Scientist: The target is a bacterial ribosome-associated protein.

Target sequence: MTDEGAASGEPLRLDQFLKLSGVVDSGGHAKVLIQSGEVKVNGETETRRRRKLAGGETVELGGKRMTVPPQPL

Starting antibody Fv: VH: EVQLQQSGPELVKPGASVKISCKASGYTFTKSPMNWVKQSPEKSLEWIGEMKPALGWATYNQNFKAKATLTVDQSSSTAYMQLKSLTSEDSAVYYCARAGLLRPDTVAYAMDVWGTGTTVTVSS VL: DIQMTQSPASLSASVGATVTITCRTSENVKNSLAWYQQRQGKSPQLLVYAASNLADGVPSRFSGSGSGTQYSLKINSLQSEDVARYYCQHLFTPPYTFGGGTQLEIK

In silico complex, binder last:
Amino acid sequence: MTDEGAASGEPLRLDQFLKLSGVVDSGGHAKVLIQSGEVKVNGETETRRRRKLAGGETVELGGKRMTVPPQPL
Amino acid sequence: EVQLQQSGPELVKPGASVKISCKASGYTFTKSPMNWVKQSPEKSLEWIGEMKPALGWATYNQNFKAKATLTVDQSSSTAYMQLKSLTSEDSAVYYCARAGLLRPDTVAYAMDVWGTGTTVTVSS
Amino acid sequence: DIQMTQSPASLSASVGATVTITCRTSENVKNSLAWYQQRQGKSPQLLVYAASNLADGVPSRFSGSGSGTQYSLKINSLQSEDVARYYCQHLFTPPYTFGGGTQLEIK
Repeated sequence: MTDEGAASGEPLRLDQFLKLSGVVDSGGHAKVLIQSGEVKVNGETETRRRRKLAGGETVELGGKRMTVPPQPL
Repeated sequence: EVQLQQSGPELVKPGASVKISCKASGYTFTKSPMNWVKQSPEKSLEWIGEMKPALGWATYNQNFKAKATLTVDQSSSTAYMQLKSLTSEDSAVYYCARAGLLRPDTVAYAMDVWGTGTTVTVSS
Repeated sequence: DIQMTQSPASLSASVGATVTITCRTSENVKNSLAWYQQRQGKSPQLLVYAASNLADGVPSRFSGSGSGTQYSLKINSLQSEDVARYYCQHLFTPPYTFGGGTQLEIK
């Protein structure tokens, strides 16, 4: 079984998830959106760009809501 | 110019598998998710799933989880969809389509480039 | 899953008319809604994204509007080349479902 962290063995951070999901142009763009309060994790505003994501968590930015696939450890 | 060139038509027997290719050019393949869509002979469109190439992650419509497998080859900028255990209900035109970020100041997202289409005909 | 109800299923109008196609969603899609045109024998092409933004190269006689659960595509000054099938789609949360489509004809 392949986990969602195919780029690394570490859990993805919120900024990495947004960039690698193709919903922002860059890591810098992700940082600005997160730190300005535009991103929600599990329905709550998250301003920590290095927030680690687990499988089943939801990430919402503007007009998109995404669910993090399960990640085996 | 952004282009998605799909493999040619497939005529197959029930129970077989097919693998459809979608070769991308004109953009950075790993920056945009690739979507797959089925168009029935009755012209309805069904979203099959999305592949995020940078992550190697696929998200599937539940109705297609047992039918379709989405993969990518980053080195050739090619997305693939394999359909297995084919029946006559799988006869359709299949499209790949890039989902793109259309405005840099918002998350304005749409399937802005569609592939050429691949007709799959399952003989009964 | 978010259900998409597109109406009418077909319509026929004269060149120069104004027509409106509607798309209702079973829950708020936060303006993450697109419209596509598919001419016979061709792949779909994007017309409108994020409910109201015209894609590059789309004639200004097309416009999108709406919010929440109700969205519309309007075609002013209908042209013969607008004969096509039209679809809405939400892109808010998977699955990214499509409306049933509207076949537009010129009479």

All structures here are computed, as is every verdict on whether binding improves, weakens or holds; none is measured.

Numbering each chain sequentially, the first mutant has light-chain T93D and Y96W, both in CDR-L3. T93 hydrogen-bonds to the target's R65 backbone, and Y96 to its K64. What happens?

Colleague: Predicted affinity falls. D93 gains a salt bridge with R65 and W96 rests against K64, but both hydrogen bonds disappear, and they may be worth more than their replacements. The starting design stays.

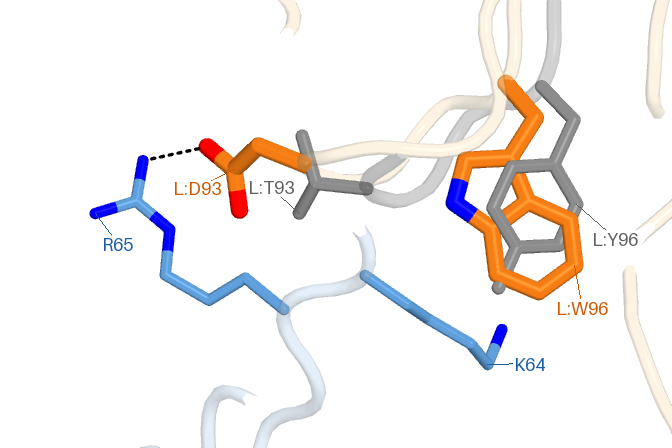
Light-chain T93D and Y96W beside target K64 and R65, with old side chains gray, new ones orange and target residues blue. These views use one predicted model apiece and draw its polar contacts as dashes; a bond that most other predictions lack is treated as absent in the text.

Scientist: What about heavy-chain A54G and W57Y, in CDR-H2? A54 touches the target's L20, and W57 covers its L12, F17, V68 and P69.

Colleague: Predicted affinity rises, making this the best design so far. G54 only grazes L20, Y57 lies against P69, P70 and L73, and heavy-chain L55 now reaches F17 and L73. The smaller residues may let the loop settle into this hydrophobic patch, though neither can be credited alone.

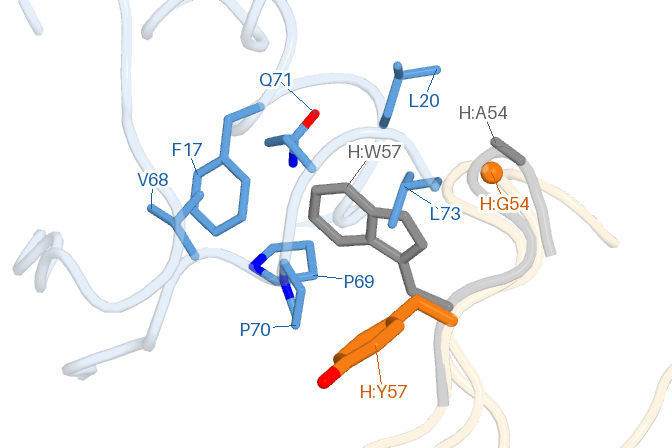
Heavy-chain W57Y and A54G with target F17, L20, V68, P69, P70 and L73.

Scientist: Now add light-chain K30Q and F92Y. K30, in CDR-L1, forms a salt bridge with the target's E60 but sits near its positive R65. F92 contacts E60, G63, K64 and R65, sharing a backbone hydrogen bond with R65.

Colleague: The pair raises predicted affinity, and both mutations carry forward. Q30 hardly reaches the target, while Y92 keeps the backbone bond and adds a hydrogen bond to E60. That bond, or relief from charge repulsion, could outweigh the lost salt bridge.

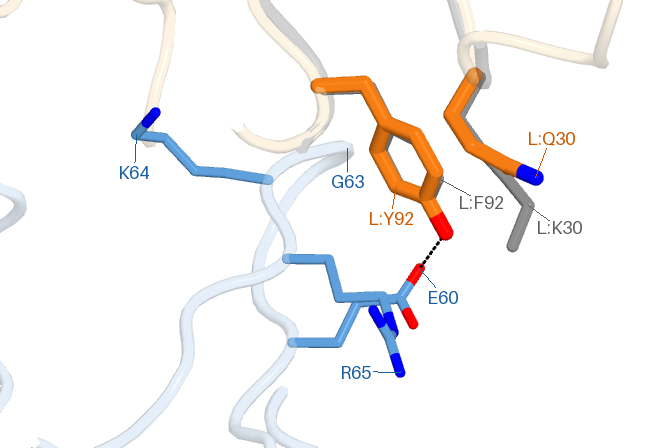
Light-chain F92Y and K30Q with target E60, G63, K64 and R65.

Scientist: And heavy-chain Y57L with light-chain Y96F? Y57 sits on the target's P69, P70 and L73, and Y96 hydrogen-bonds to its K64.

Colleague: Predicted affinity falls sharply, and no reliable binding arrangement emerges. Leucine lacks a ring to stack against prolines and phenylalanine lacks the hydroxyl, so either could be responsible.

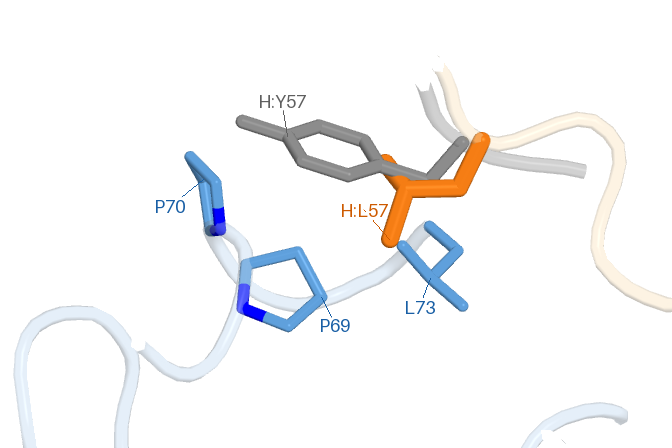
Heavy-chain Y57L laid onto the earlier design's pose, beside target P69, P70 and L73.

Scientist: How about heavy-chain G54I and Y109A? G54 skims the target's L20, and Y109, in CDR-H3, presses against its V23 and K64.

Colleague: There is a large fall in predicted affinity. I54 meets L20, but A109 makes no lasting contact, and heavy-chain L55 and Y57 lose F17 and L73, respectively. Removing the ring probably leaves a gap, although isoleucine may also disturb CDR-H2.

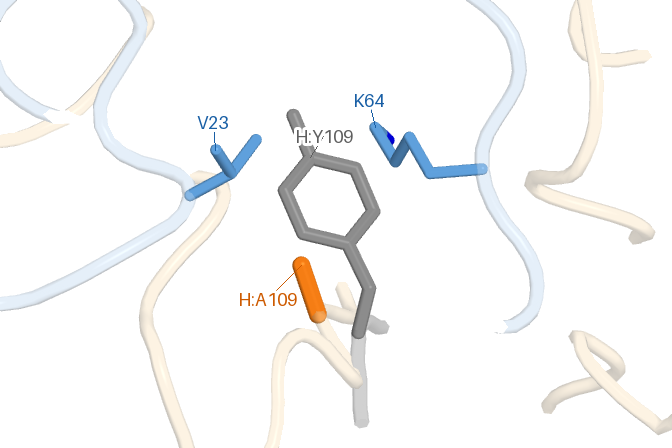
Heavy-chain Y109A beside target V23 and K64.

Scientist: Take heavy-chain Y57H and Y109I, replacing the tyrosine on the target's P69, P70 and L73 and the one on its V23 and K64.

Colleague: Predicted affinity falls steeply, with the complex too uncertain to assign contacts. Both replacements are smaller and perhaps cover these surfaces poorly.

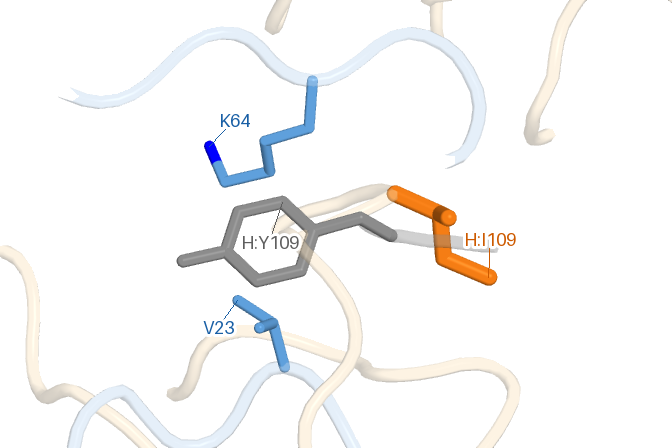
Heavy-chain Y109I laid onto the earlier design's pose, beside target V23 and K64.

Scientist: What of heavy-chain G54L with light-chain L91D? G54 brushes the target's L20, and the backbone of L91, in CDR-L3, hydrogen-bonds to its K64.

Colleague: Predicted affinity is essentially unchanged, so neither is kept. L54 nestles against L20 and D91 adds a salt bridge to K64, while heavy-chain L55 loses L12. The cost of shedding water from the charges may offset the gains.

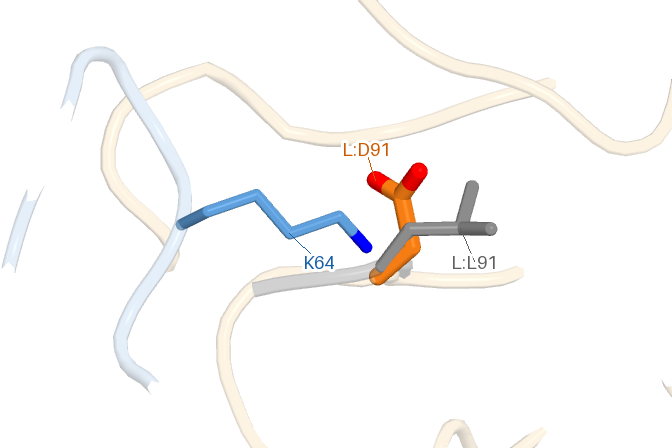
Light-chain L91D beside target K64.

Scientist: Consider heavy-chain K52F and light-chain Y92F. K52, in CDR-H2, leans on the target's S21. Y92 hydrogen-bonds to E60 and the R65 backbone, and lies along G63, K64 and R65.

Colleague: Here predicted affinity falls a long way. F52 still touches S21, and F92 keeps the backbone bond but loses E60 and K64. Both positions give up a polar group, which might matter beside these polar residues.

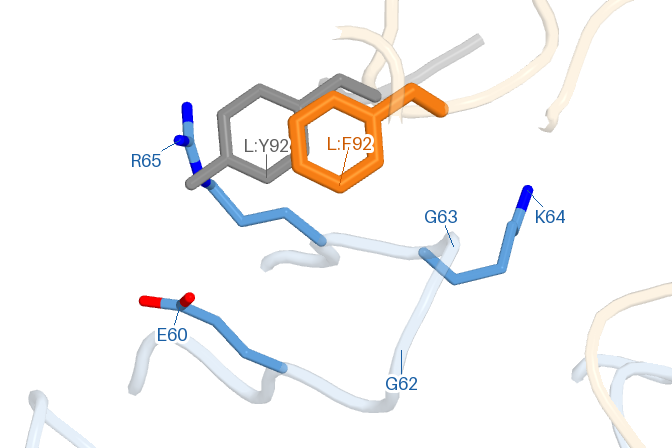
Light-chain Y92F with target E60, G62, G63, K64 and R65.

Scientist: Suppose light-chain Y92F is paired with heavy-chain K52I, starting from those same contacts?

Colleague: Predicted affinity falls, though less severely. I52 touches S21, and F92 loses E60 but retains K64. Light-chain Q30 picks up a hydrogen bond to E60, possibly softening the loss.

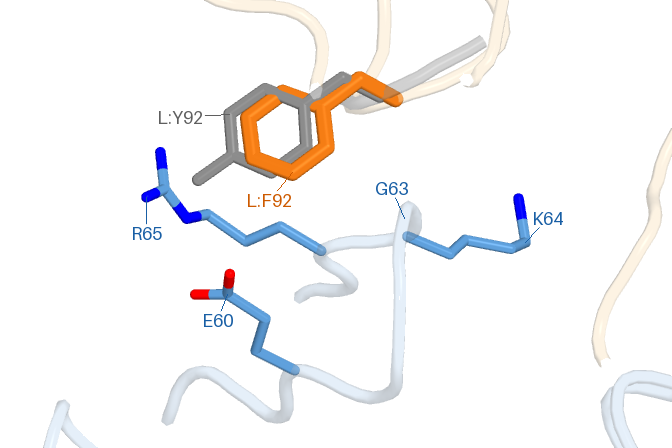
Light-chain Y92F with target E60, G63, K64 and R65.

Scientist: And heavy-chain K52L alone, at that contact with the target's S21?

Colleague: That is enough for predicted affinity to fall heavily. L52 still meets S21, while heavy-chain Y57 slips off L73. The contacts hardly explain so large an effect, but with all three hydrophobic replacements faring poorly, lysine's charge or flexibility seems important.

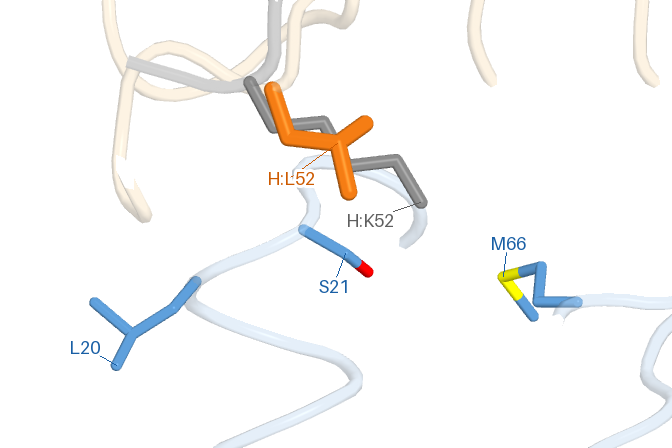
Heavy-chain K52L with target L20, S21 and M66.

Scientist: What does heavy-chain P104R do? This CDR-H3 proline only just reaches the target's D25 and H29.

Colleague: Predicted affinity rises, and this becomes the best design so far. R104 lies against both residues, forms a salt bridge with D25 and hydrogen-bonds to H29 through its backbone. Longer reach, complementary charge and a freer backbone could all contribute.

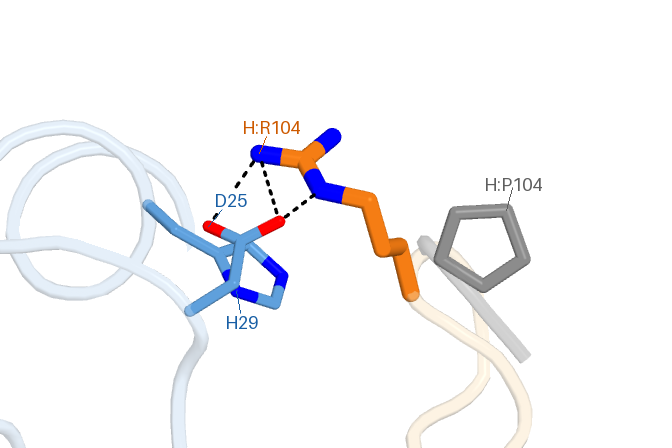
Heavy-chain P104R beside target D25 and H29.

Scientist: On that background, take heavy-chain G54F and Y57Q. G54 is scarcely touching the target's L20, and Y57 spans its P69, P70 and L73.

Colleague: Predicted affinity falls markedly. F54 contacts L20, but Q57 holds only P69. Heavy-chain E50 gains a salt bridge with K64, while heavy-chain K31 loses its hydrogen bond to the D25 backbone. Glutamine probably covers the hydrophobic patch poorly, though the bulk at 54 may share the blame.

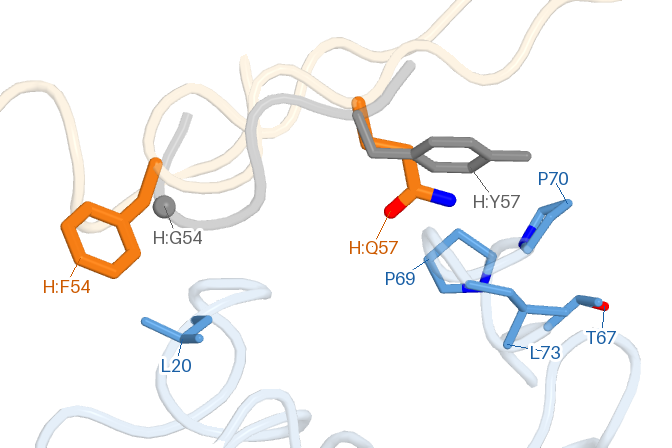
Heavy-chain Y57Q and G54F with target L20, T67, P69, P70 and L73.

Scientist: What about heavy-chain Y57M with light-chain Y92D? Y57 covers that same patch, and Y92 now rests on the target's R65, backbone bonded to backbone.

Colleague: A steep fall in predicted affinity follows, without a trustworthy pose. Two aromatic rings go at once, and aspartate near the target's E60 might be repelled.

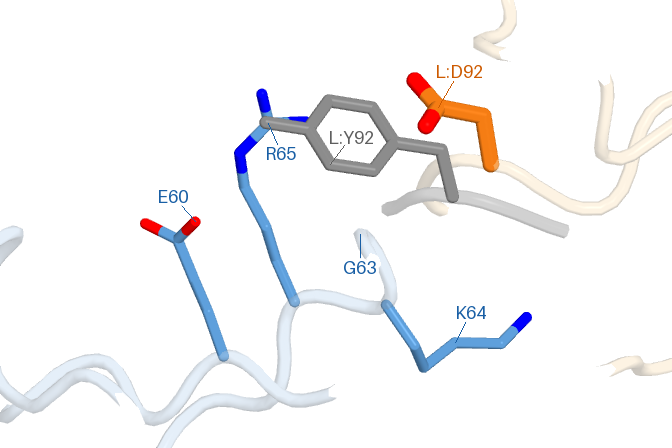
Light-chain Y92D with target E60, G63, K64 and R65.

Scientist: And heavy-chain S32A with R104F? S32, in CDR-H1, grazes the target's G22. R104 has its salt bridge to D25 and its backbone bond to H29, and touches both.

Colleague: Predicted affinity holds about steady, so we keep S32 and R104. A32 remains marginal, and F104 preserves everything except the salt bridge. This suggests that size and the backbone bond may matter more than charge here.

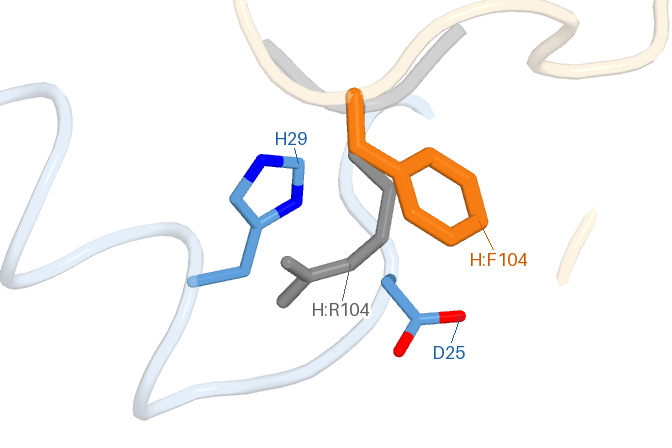
Heavy-chain R104F beside target D25 and H29.

Scientist: How does light-chain L91F fare? L91 now makes only glancing contact with the target's G63 and K64.

Colleague: Predicted affinity falls. F91 gets no better hold, and heavy-chain K31 loses its bond to the D25 backbone. The ring may nudge neighboring loops, but the contacts don't establish that.

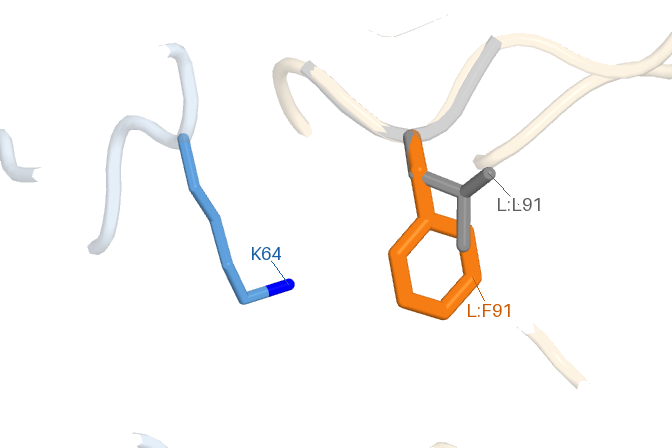
Light-chain L91F beside target K64.

Scientist: Then heavy-chain K52H and L55H? K52 touches the target's S21, and L55 sits among its F17, L20, S21 and L73.

Colleague: Predicted affinity falls drastically, leaving no dependable model of the complex. Histidine is probably a poor substitute both for lysine's flexible positive arm and for leucine in a greasy patch.

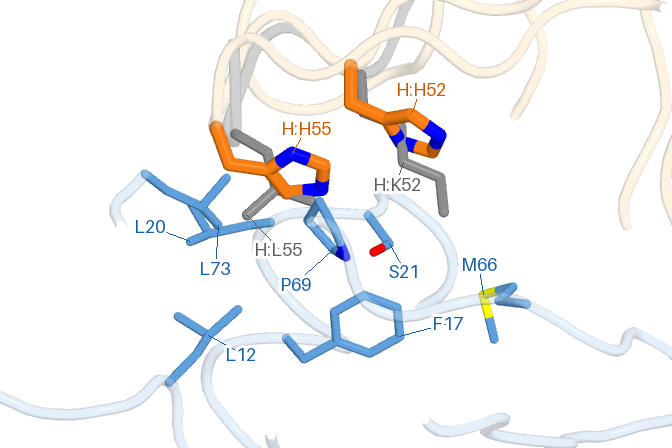
Heavy-chain L55H and K52H with target L12, F17, L20, S21, M66, P69 and L73.

Scientist: Which design is best overall?

Colleague: The one with heavy-chain A54G, W57Y and P104R and light-chain K30Q and F92Y. Its interface is modelled confidently, and its predicted affinity is far above the starting design's.

Final sequence: VH: EVQLQQSGPELVKPGASVKISCKASGYTFTKSPMNWVKQSPEKSLEWIGEMKPGLGYATYNQNFKAKATLTVDQSSSTAYMQLKSLTSEDSAVYYCARAGLLRRDTVAYAMDVWGTGTTVTVSS VL: DIQMTQSPASLSASVGATVTITCRTSENVQNSLAWYQQRQGKSPQLLVYAASNLADGVPSRFSGSGSGTQYSLKINSLQSEDVARYYCQHLYTPPYTFGGGTQLEIK

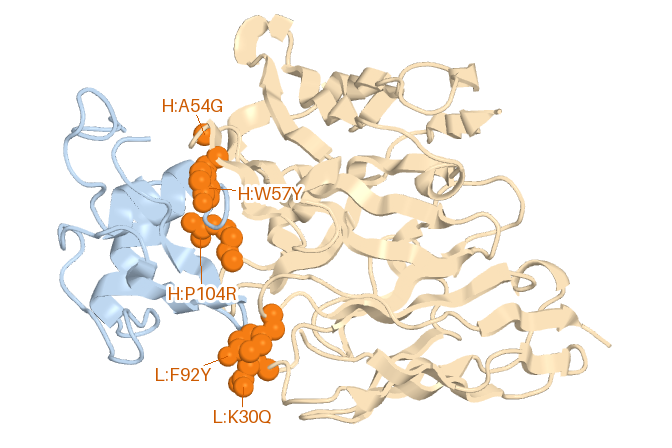
The whole final complex, target pale blue and binder pale orange, with side chains that differ from the start as orange spheres.

Scientist: So what does this target want from a binder?

Colleague: On the heavy chain, the predictions favor hydrophobic L55 against the target's F17, L20 and L73, aromatic Y57 over P69, P70 and L73, and lysine at 52 beside S21. They favor a large residue at 104 against D25 and H29, with arginine and phenylalanine looking comparable, and Y109 on V23 and K64. Heavy-chain K31, P33, L101 and V107 add supporting contacts, though they were never varied.

On the light chain, they favor hydrogen bonds along the target's G63 to R65 stretch: S32 to the G63 backbone, Y96 to K64, and the Y92 backbone to that of R65, with neutral Q30 nearby.

They disfavor hydrophobic replacements at heavy-chain 52 and phenylalanine at light-chain 91. Every mutant that gives up one of the interface tyrosines also fares worse, although each carries a second mutation. Extra bulk at heavy-chain 54 shows no predicted benefit, and neither do aspartates placed near the target's K64 and R65, even when they form salt bridges.